# Reading a helical binding site on HVO-2833, one mutation at a time

Start with a phenylalanine. It sits on a helix of the target, the HVO-2833 C-terminal domain-containing protein from *Methanosarcina mazei*, and side chains from all three helices of a 76-residue minibinder gather around it.

Target sequence: MIKENNRFLRSNRHALFEDFVDNYYKYKANTNLRAISQNGLLIWQRGPEFLFKAENLNAGLESDLENKIHPTAINIFSKYGLDVITDMDYYFFSKKPLCEEEFFVHTILIDPYSPIYNSYALALAPKLGSKNFIKYAAYYDIEAHVRTLLEYIDKKEKTSDFVLPWKEYQELLESLV

Starting binder sequence: GRYRIKKEFLKEVLEDLEKDEFDEHSDQLKKIIKKYLDDDDDVILSDEDEQILRSNSKNFTKKRKKQMGDSDFKKR

A model of the two together, with the target as the first chain:
Amino acid sequence: MIKENNRFLRSNRHALFEDFVDNYYKYKANTNLRAISQNGLLIWQRGPEFLFKAENLNAGLESDLENKIHPTAINIFSKYGLDVITDMDYYFFSKKPLCEEEFFVHTILIDPYSPIYNSYALALAPKLGSKNFIKYAAYYDIEAHVRTLLEYIDKKEKTSDFVLPWKEYQELLESLV
Amino acid sequence: GRYRIKKEFLKEVLEDLEKDEFDEHSDQLKKIIKKYLDDDDDVILSDEDEQILRSNSKNFTKKRKKQMGDSDFKKR
Repeated sequence: MIKENNRFLRSNRHALFEDFVDNYYKYKANTNLRAISQNGLLIWQRGPEFLFKAENLNAGLESDLENKIHPTAINIFSKYGLDVITDMDYYFFSKKPLCEEEFFVHTILIDPYSPIYNSYALALAPKLGSKNFIKYAAYYDIEAHVRTLLEYIDKKEKTSDFVLPWKEYQELLESLV
Repeated sequence: GRYRIKKEFLKEVLEDLEKDEFDEHSDQLKKIIKKYLDDDDDVILSDEDEQILRSNSKNFTKKRKKQMGDSDFKKR
């Protein structure tokens, strides 16, 4: 009886710690982002890691902050021969360096309901050396979304509202090279 | 899944708190976090410990809202 009461109370205590950590890192992400860029905008977050966009970064960043800022998404497209014009630069804040699959996932996270950003991610995917996309999609909680995009590529037809008609996608691909 | 917080996130919070001397309840909060990291299935929190967690969570929410300002709400 007392043991079952403690088990119920421990379940509530897991929720207390989850709420605390969530609010802590939401606050810390905003604090860190303000230190990194006066015009930075938060796109996605989990714990200490977050995706953001900015027009520019602050000058003279501390080494500890600068070492955690990783260009990603559209920012790395030119390294893969893709020419995409954007009004902002995209970065991921993390202690760990990025895997190539994360470039793909982060491009989708910019706007998962945009046919254009989904198409940019799909254009990048075949150019990456590592293709464990479902693994990283699961890590970022977008596994079902990415499976839908892969089905679209396989069927070569519009399967949802967040992809382009196939012919328009092919035209977009031609414009990126 | 989402049932349990990742211990890595809590360990990182503990590291941050050890660097940040200005957190008002830092010593008590560190102790509470260490209890959870030692045995998250059997952690026992007093009413005071629970109040400390809730109070700090609320304070971070307030600080975040102050940082964001009114113009940031329009971007959501």

That residue is the target's Phe20. Its neighbors Phe17 and Val21 extend the greasy surface, Tyr24 and Tyr27 add aromatic rings, and polar or charged residues such as His14, Glu18, Asn23 and Arg46 line the edges. In the starting design, the binder's Val13, Leu29, Ile33, Leu53, Asn56 and Phe60 all touch Phe20.

Each mutant below is compared with the current lead, the best design so far, and replaces it only if it is predicted to bind better. Structures and binding changes alike are computed, and no measurement has confirmed them.

## p.Lys63Trp

Lys63 is on the binder's third helix, where it lies against the target's Tyr27. The mutation swaps a long, charged chain for a large aromatic one. The p.Lys63Trp form of the binder is predicted to grip the target about as tightly as the current lead, so the lead stays. Trp63 still rests on Tyr27, and the binder's Phe22 picks up a contact with the target's Tyr24. Probably the lysine's long carbon chain already covers Tyr27 well enough that a ring adds little.

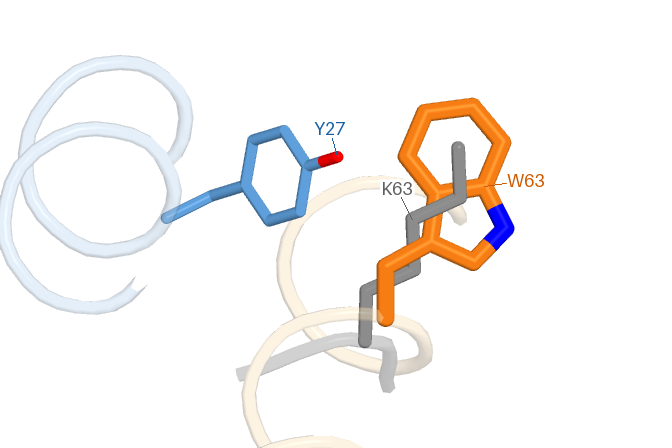
The p.Lys63Trp mutation beside the target's Tyr27, with the old side chain in gray, the new one in orange and the target in blue. These views use one predicted model apiece and draw its polar contacts as dashes; the text goes by what most predictions agree on, which may be fewer bonds.

## p.Phe9Ile/p.Asp42Glu

Phe9, on the binder's first helix, covers the target's Arg46, Gly47 and Pro48, while its backbone hydrogen-bonds to Tyr25. Asp42, in a loop, only grazes the target's Arg10. Consider p.Phe9Ile/p.Asp42Glu, which is predicted to worsen binding; the current lead stands. Ile9 makes only slight contact with Val21 and Tyr25, and its backbone hydrogen bond is gone. So is the one between the binder's Asp16 and the target's Tyr24. Glu42 has no lasting contact. The lost hydrogen bonds may explain the drop, but the two mutations cannot be separated.

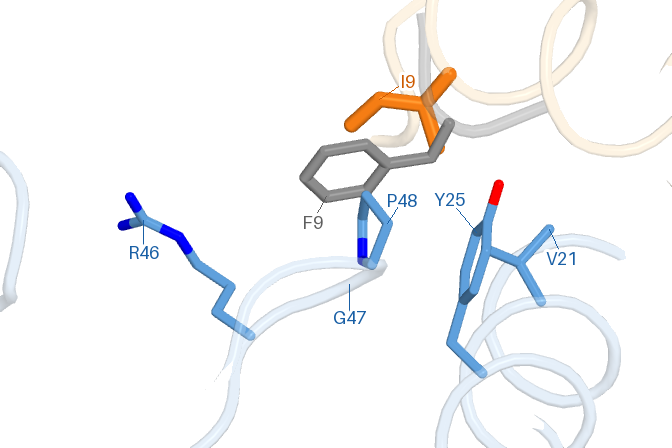
The p.Phe9Ile mutation near the target's Val21, Tyr25, Arg46, Gly47 and Pro48.

## p.Tyr3Phe

Tyr3, near the start of the binder's first helix, leans on the target's His14. The mutation removes only the ring's hydroxyl group. The p.Tyr3Phe mutant shows reduced predicted binding, and the current lead is kept. Phe3 no longer holds any steady contact with the target. Since the two side chains are nearly the same size, the lost polarity is the likeliest cause, although the contacts do not show what the hydroxyl was doing.

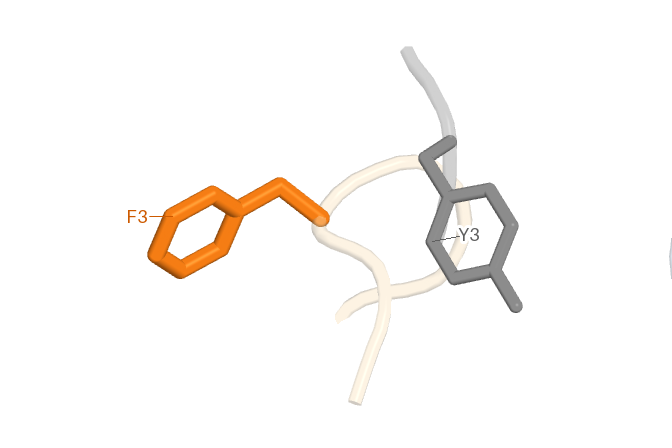
The p.Tyr3Phe mutation, with the old binder laid onto the new pose and no target residue close enough to be drawn.

## p.Ile44Gln

Ile44 lies in the loop between the binder's second and third helices and has no steady contact with the target. The mutation makes it polar. The predicted status of p.Ile44Gln is affinity retained from the current lead, which therefore stays. Gln44 brushes the target's Arg13, and elsewhere the binder's Phe9 gains a contact with Tyr25. A side chain this marginal to the interface probably has little influence on binding.

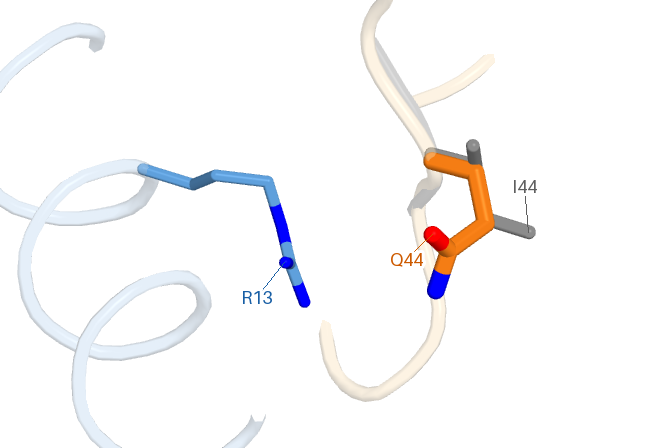
The p.Ile44Gln mutation near the target's Arg13.

## p.Leu29Phe

Leu29, on the binder's second helix, is one of the residues pressed against the target's Phe20. The mutation replaces a branched aliphatic chain with a bulkier aromatic one. Set against the current lead, the p.Leu29Phe mutant is predicted to be a far weaker binder, and it is dropped. No trustworthy placement of the binder emerges, so its new contacts cannot be read. Phenylalanine is perhaps too large for this crowded spot.

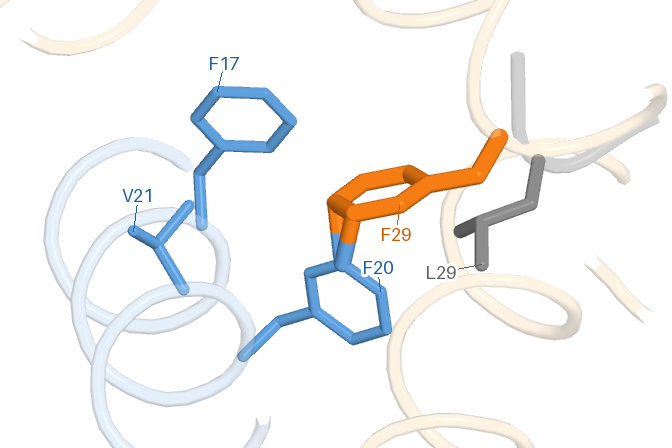
The p.Leu29Phe mutation near the target's Phe17, Phe20 and Val21.

## p.Lys75Asp

Lys75 sits at the far end of the binder's third helix, without steady target contact. The mutation reverses its charge. The p.Lys75Asp form is predicted to grip the target about as tightly as before, and the current lead stays. Asp75 makes no steady contact either, though the binder's Leu10 loses its touch on the target's Phe17. The position is probably too remote for its charge to matter much.

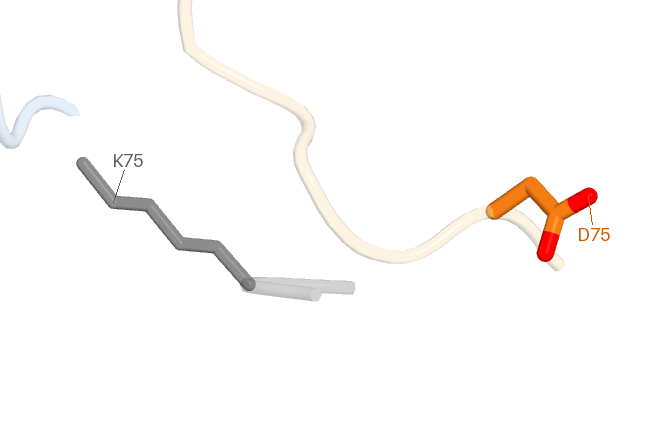
The p.Lys75Asp mutation, with the old binder laid onto the new pose and no target residue close enough to be drawn.

## p.Phe9Asn/p.Thr61Ser

Phe9 returns, still covering the target's Arg46, Gly47 and Pro48 and hydrogen-bonding to Tyr25 through its backbone. With it changes Thr61, on the third helix, which hydrogen-bonds to the target's Asn23. Consider p.Phe9Asn/p.Thr61Ser, which is predicted to leave binding about where it was; the current lead is unchanged. Asn9 keeps the backbone hydrogen bond and touches Tyr25, but gives up the other three residues. Ser61 only skims Asn23. Losing the aromatic ring at position 9 is therefore not necessarily costly, and the surviving backbone bond may be part of the reason.

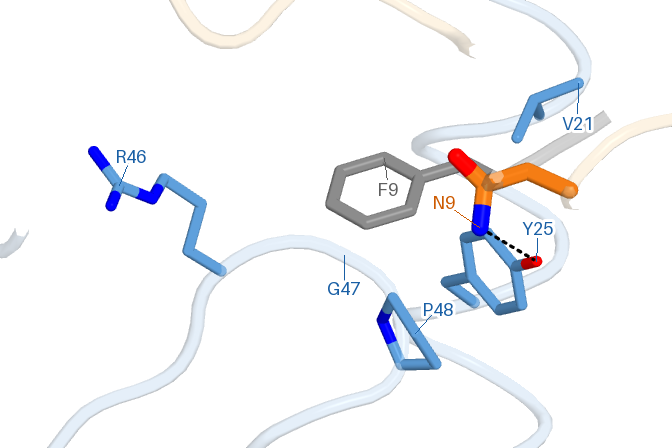
The p.Phe9Asn mutation near the target's Val21, Tyr25, Arg46, Gly47 and Pro48.

## p.Ile5Glu

Ile5, on the binder's first helix, rests against the target's Phe17, Glu18 and Val21. The mutation puts a negative charge in place of a greasy side chain. The p.Ile5Glu mutant shows improved predicted binding and becomes the current lead. Glu5 itself has no steady contact. At the binder's front end, however, the backbone of Gly1 hydrogen-bonds to the target's Lys96, and Arg2 forms a salt bridge with Glu49 and a hydrogen bond to the backbone of Pro97. These may help, but the contacts do not clearly explain the gain.

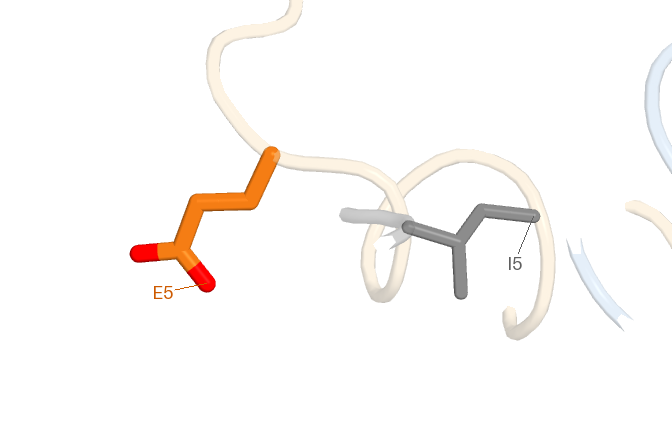
The p.Ile5Glu mutation, with the old binder laid onto the new pose and no target residue close enough to be drawn.

## p.Tyr36Pro

Tyr36, on the binder's second helix, lies against the target's His14 and Phe17 and hydrogen-bonds to His14. The mutation brings in a small, rigid residue. The predicted status of p.Tyr36Pro is affinity diminished versus the current lead, which stays. Pro36 still touches Phe17 but loses His14 altogether. The binder's Asp16 gains a hydrogen bond to Tyr25, evidently without making up the difference. Proline offers neither the aromatic ring nor the hydroxyl, and it also tends to disrupt helices, so either effect could be at work.

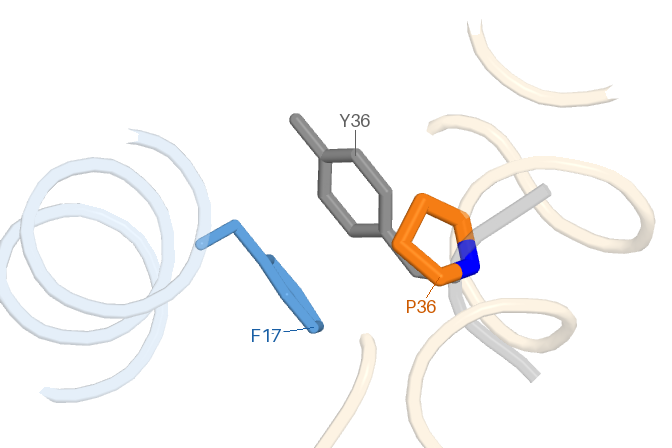
The p.Tyr36Pro mutation near the target's Phe17, with the old binder laid onto the new pose.

## p.Arg76Gln

Arg76 is the binder's last residue and just reaches the target's Leu42. The mutation removes its charge. Set against the current lead, the p.Arg76Gln mutant is predicted to be an equivalent binder, so nothing is carried forward. Gln76 has no steady contact. Elsewhere the binder's Asp42 gains a salt bridge with Arg10, while Gly1 loses its hydrogen bond to Lys96. So slight a contact at the chain's end probably contributes little.

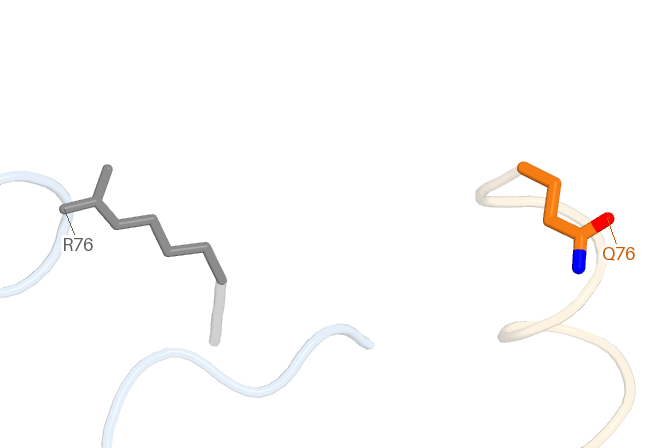
The p.Arg76Gln mutation, with the old binder laid onto the new pose and no target residue close enough to be drawn.

## p.Leu53Tyr

Leu53, on the binder's third helix, presses against the target's Phe17. The mutation installs a larger ring with a hydroxyl group. The p.Leu53Tyr form is predicted to grip the target far less tightly, and the current lead stays. Again the model finds no dependable placement, so there are no new contacts to interpret. The likely problem is fitting a bulkier, more polar side chain where a compact greasy one sat.

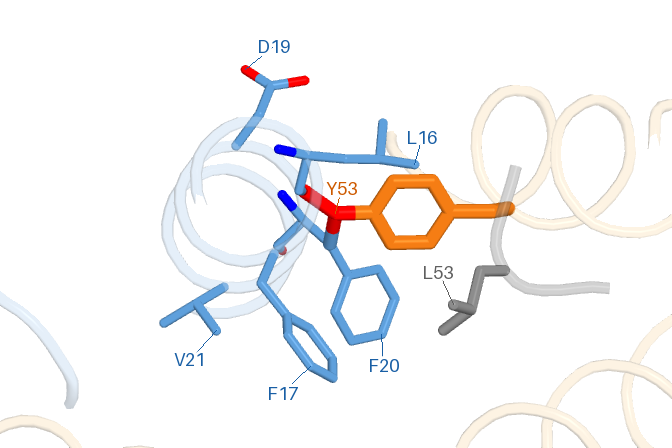
The p.Leu53Tyr mutation near the target's Leu16, Phe17, Asp19, Phe20 and Val21.

## p.Arg64Tyr

Arg64, farther along the third helix, lies against the target's Lys26 and Tyr27. The mutation trades a positive charge for an aromatic ring. Consider p.Arg64Tyr, which is predicted to improve binding and becomes the current lead, joining p.Ile5Glu. Tyr64 keeps both neighbors and adds Asn30, even as a few contacts elsewhere disappear, including one between the binder's Phe60 and Asn23. An uncharged ring probably suits this spot better than an arginine beside a lysine of like charge.

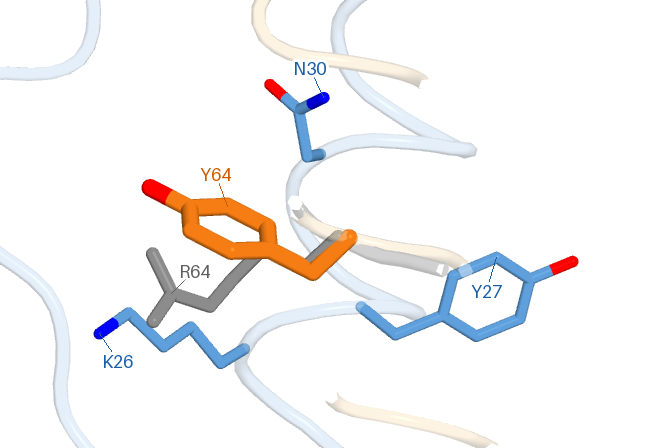
The p.Arg64Tyr mutation beside the target's Lys26, Tyr27 and Asn30.

## p.Arg2His/p.Val43Lys

Arg2, at the binder's front end, forms salt bridges with the target's Glu49 and Glu102 and hydrogen bonds to Ser94 and the backbone of Pro97. Val43, in a loop, touches Arg13 and hydrogen-bonds to it through its backbone. The p.Arg2His/p.Val43Lys mutant shows predicted binding about equal to the current lead's, and the lead stays. His2 has no steady contact, while Lys43 keeps the backbone hydrogen bond. Arg2's many contacts may thus be worth less than they appear, unless the second mutation offsets their loss.

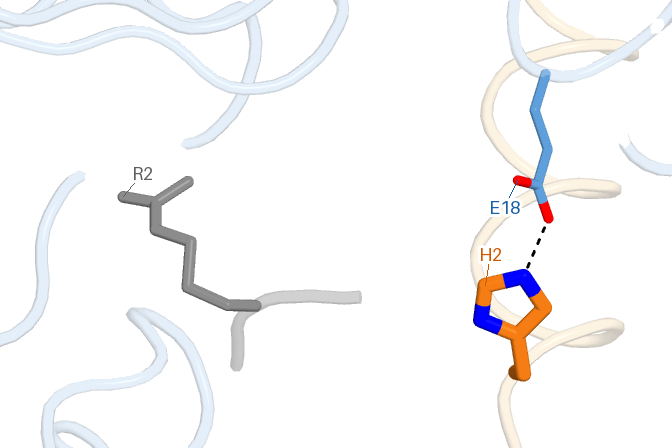
The p.Arg2His mutation near the target's Glu18, with the old binder laid onto the new pose.

## p.Val13Ile

Val13, on the first helix, touches the target's Phe20, Tyr24 and Tyr25, and its backbone hydrogen-bonds to Tyr25. The mutation makes the side chain slightly larger. The predicted status of p.Val13Ile is affinity retained, with the current lead unchanged. Ile13 holds the same three residues and adds Val21, but the backbone hydrogen bond is gone. The extra greasy contact and the lost bond may roughly cancel.

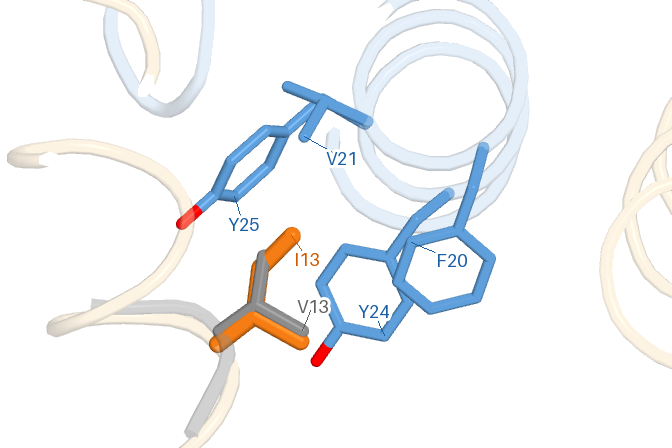
The p.Val13Ile mutation among the target's Phe20, Val21, Tyr24 and Tyr25.

## p.Asp20Glu

The binder's own residue 20 is an aspartate, in the loop after the first helix, with no steady target contact. The mutation lengthens the side chain and keeps its charge. Set against the current lead, the p.Asp20Glu mutant is predicted to be an equivalent binder, and the lead stays. Glu20 now forms a salt bridge with the target's Lys28. Such a bond, if exposed to water, often adds little.

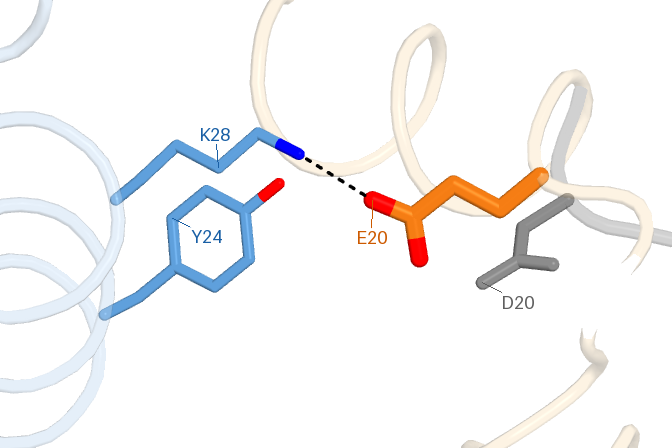
The p.Asp20Glu mutation near the target's Tyr24 and Lys28.

## p.Asp41Glu

Asp41, in the binder's second loop, hydrogen-bonds to the target's Arg13 through its backbone. The mutation again extends an acidic side chain. The p.Asp41Glu form is predicted to grip the target about as tightly as the current lead, which remains in place. Glu41 has no steady contact, and the neighboring Val43 no longer touches Arg13. This edge of the interface seems to tolerate such losses, though the contacts do not say why.

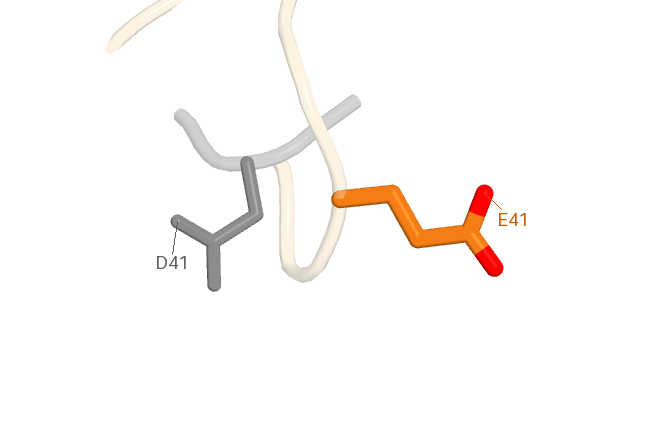
The p.Asp41Glu mutation, with the old binder laid onto the new pose and no target residue close enough to be drawn.

## p.Lys6Leu/p.Phe60Tyr

Lys6, on the first helix, forms a salt bridge with the target's Glu18. Phe60, on the third, lies among Phe20, Tyr24 and Tyr27. One mutation removes a charge; the other adds a hydroxyl to a ring. Consider p.Lys6Leu/p.Phe60Tyr, which is predicted to improve binding, so both mutations enter the current lead. Leu6 touches Phe17, Glu18 and Val21, Tyr60 adds Asn23 to its neighbors, and the binder's Glu5 now forms a salt bridge with Arg46. A greasy residue beside Phe17 and Val21 makes chemical sense, but the pair shares the credit.

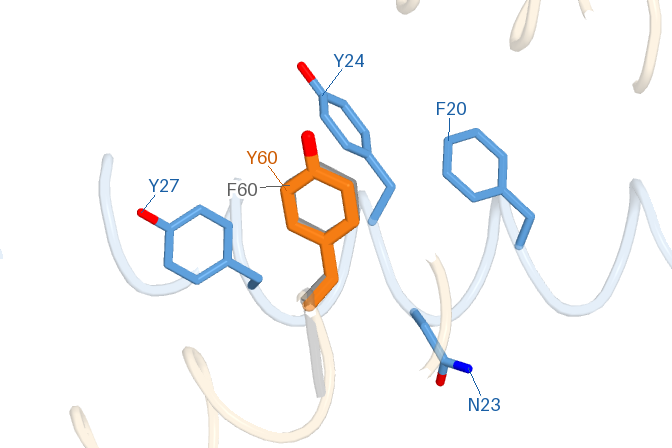
The p.Phe60Tyr mutation among the target's Phe20, Asn23, Tyr24 and Tyr27.

## p.Thr61Gln

Thr61, on the third helix, hydrogen-bonds to the target's Asn23. The mutation offers a longer polar side chain. The p.Thr61Gln mutant shows predicted binding about equal to the current lead's, so the lead stays. Gln61 rests against Asn23 without the hydrogen bond, and the binder's Asp40 loses its backbone hydrogen bond to Arg13. Contact through the longer chain may offset the missing bond.

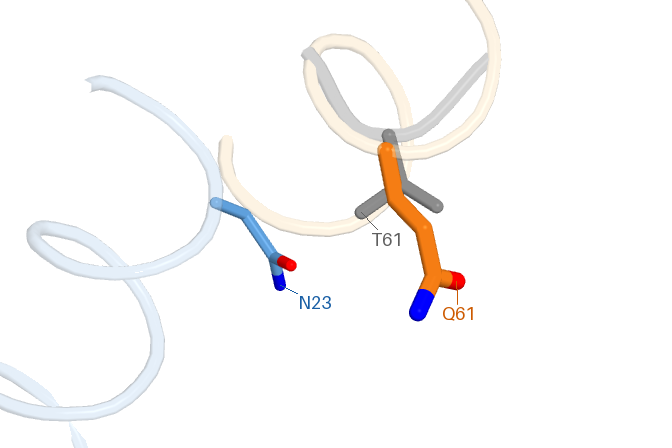
The p.Thr61Gln mutation beside the target's Asn23.

## The final design

The best design is the p.Lys6Leu/p.Phe60Tyr mutant, which also carries p.Ile5Glu and p.Arg64Tyr. It is predicted to bind far better than the starting design, and its modelled interface is a confident one.

Final binder sequence: GRYRELKEFLKEVLEDLEKDEFDEHSDQLKKIIKKYLDDDDDVILSDEDEQILRSNSKNYTKKYKKQMGDSDFKKR

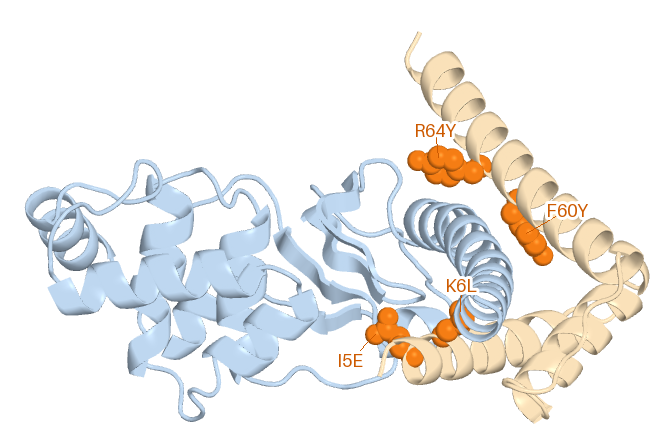
The whole final complex, with the target in pale blue, the binder in pale orange and the side chains that differ from the start as orange spheres.

## What this target wants from a binder

The predictions favor a greasy core around the target's Phe17, Phe20 and Val21. Binder positions 29 and 53 want leucine: the one larger aromatic tried at each is predicted to be very costly. Position 13 accepts valine or isoleucine. Leucine at position 6 fits the same surface, though its benefit was seen only together with tyrosine at 60.

Around that core, tyrosine does well. It is favored over arginine at position 64, beside Lys26, Tyr27 and Asn30, and over phenylalanine at position 3. At position 36, where it meets His14 and Phe17, proline is a poor substitute. Tyrosine at 60 reaches Asn23 as well as the rings, with the same shared credit as leucine 6.

Glutamate is favored over isoleucine at position 5, and in the final model it pairs with Arg46. Position 9 is less settled: isoleucine came with a loss and asparagine did not, but each had a companion mutation. Position 63 takes lysine or tryptophan, and position 61 takes threonine or glutamine.

The predictions give little reason to spend effort on positions 20, 41, 44, 75 and 76, where the single changes tried made no clear difference. Nor does a new contact guarantee a gain, as the salt bridge from Glu20 shows. What to avoid above all is extra bulk at the leucines in the core.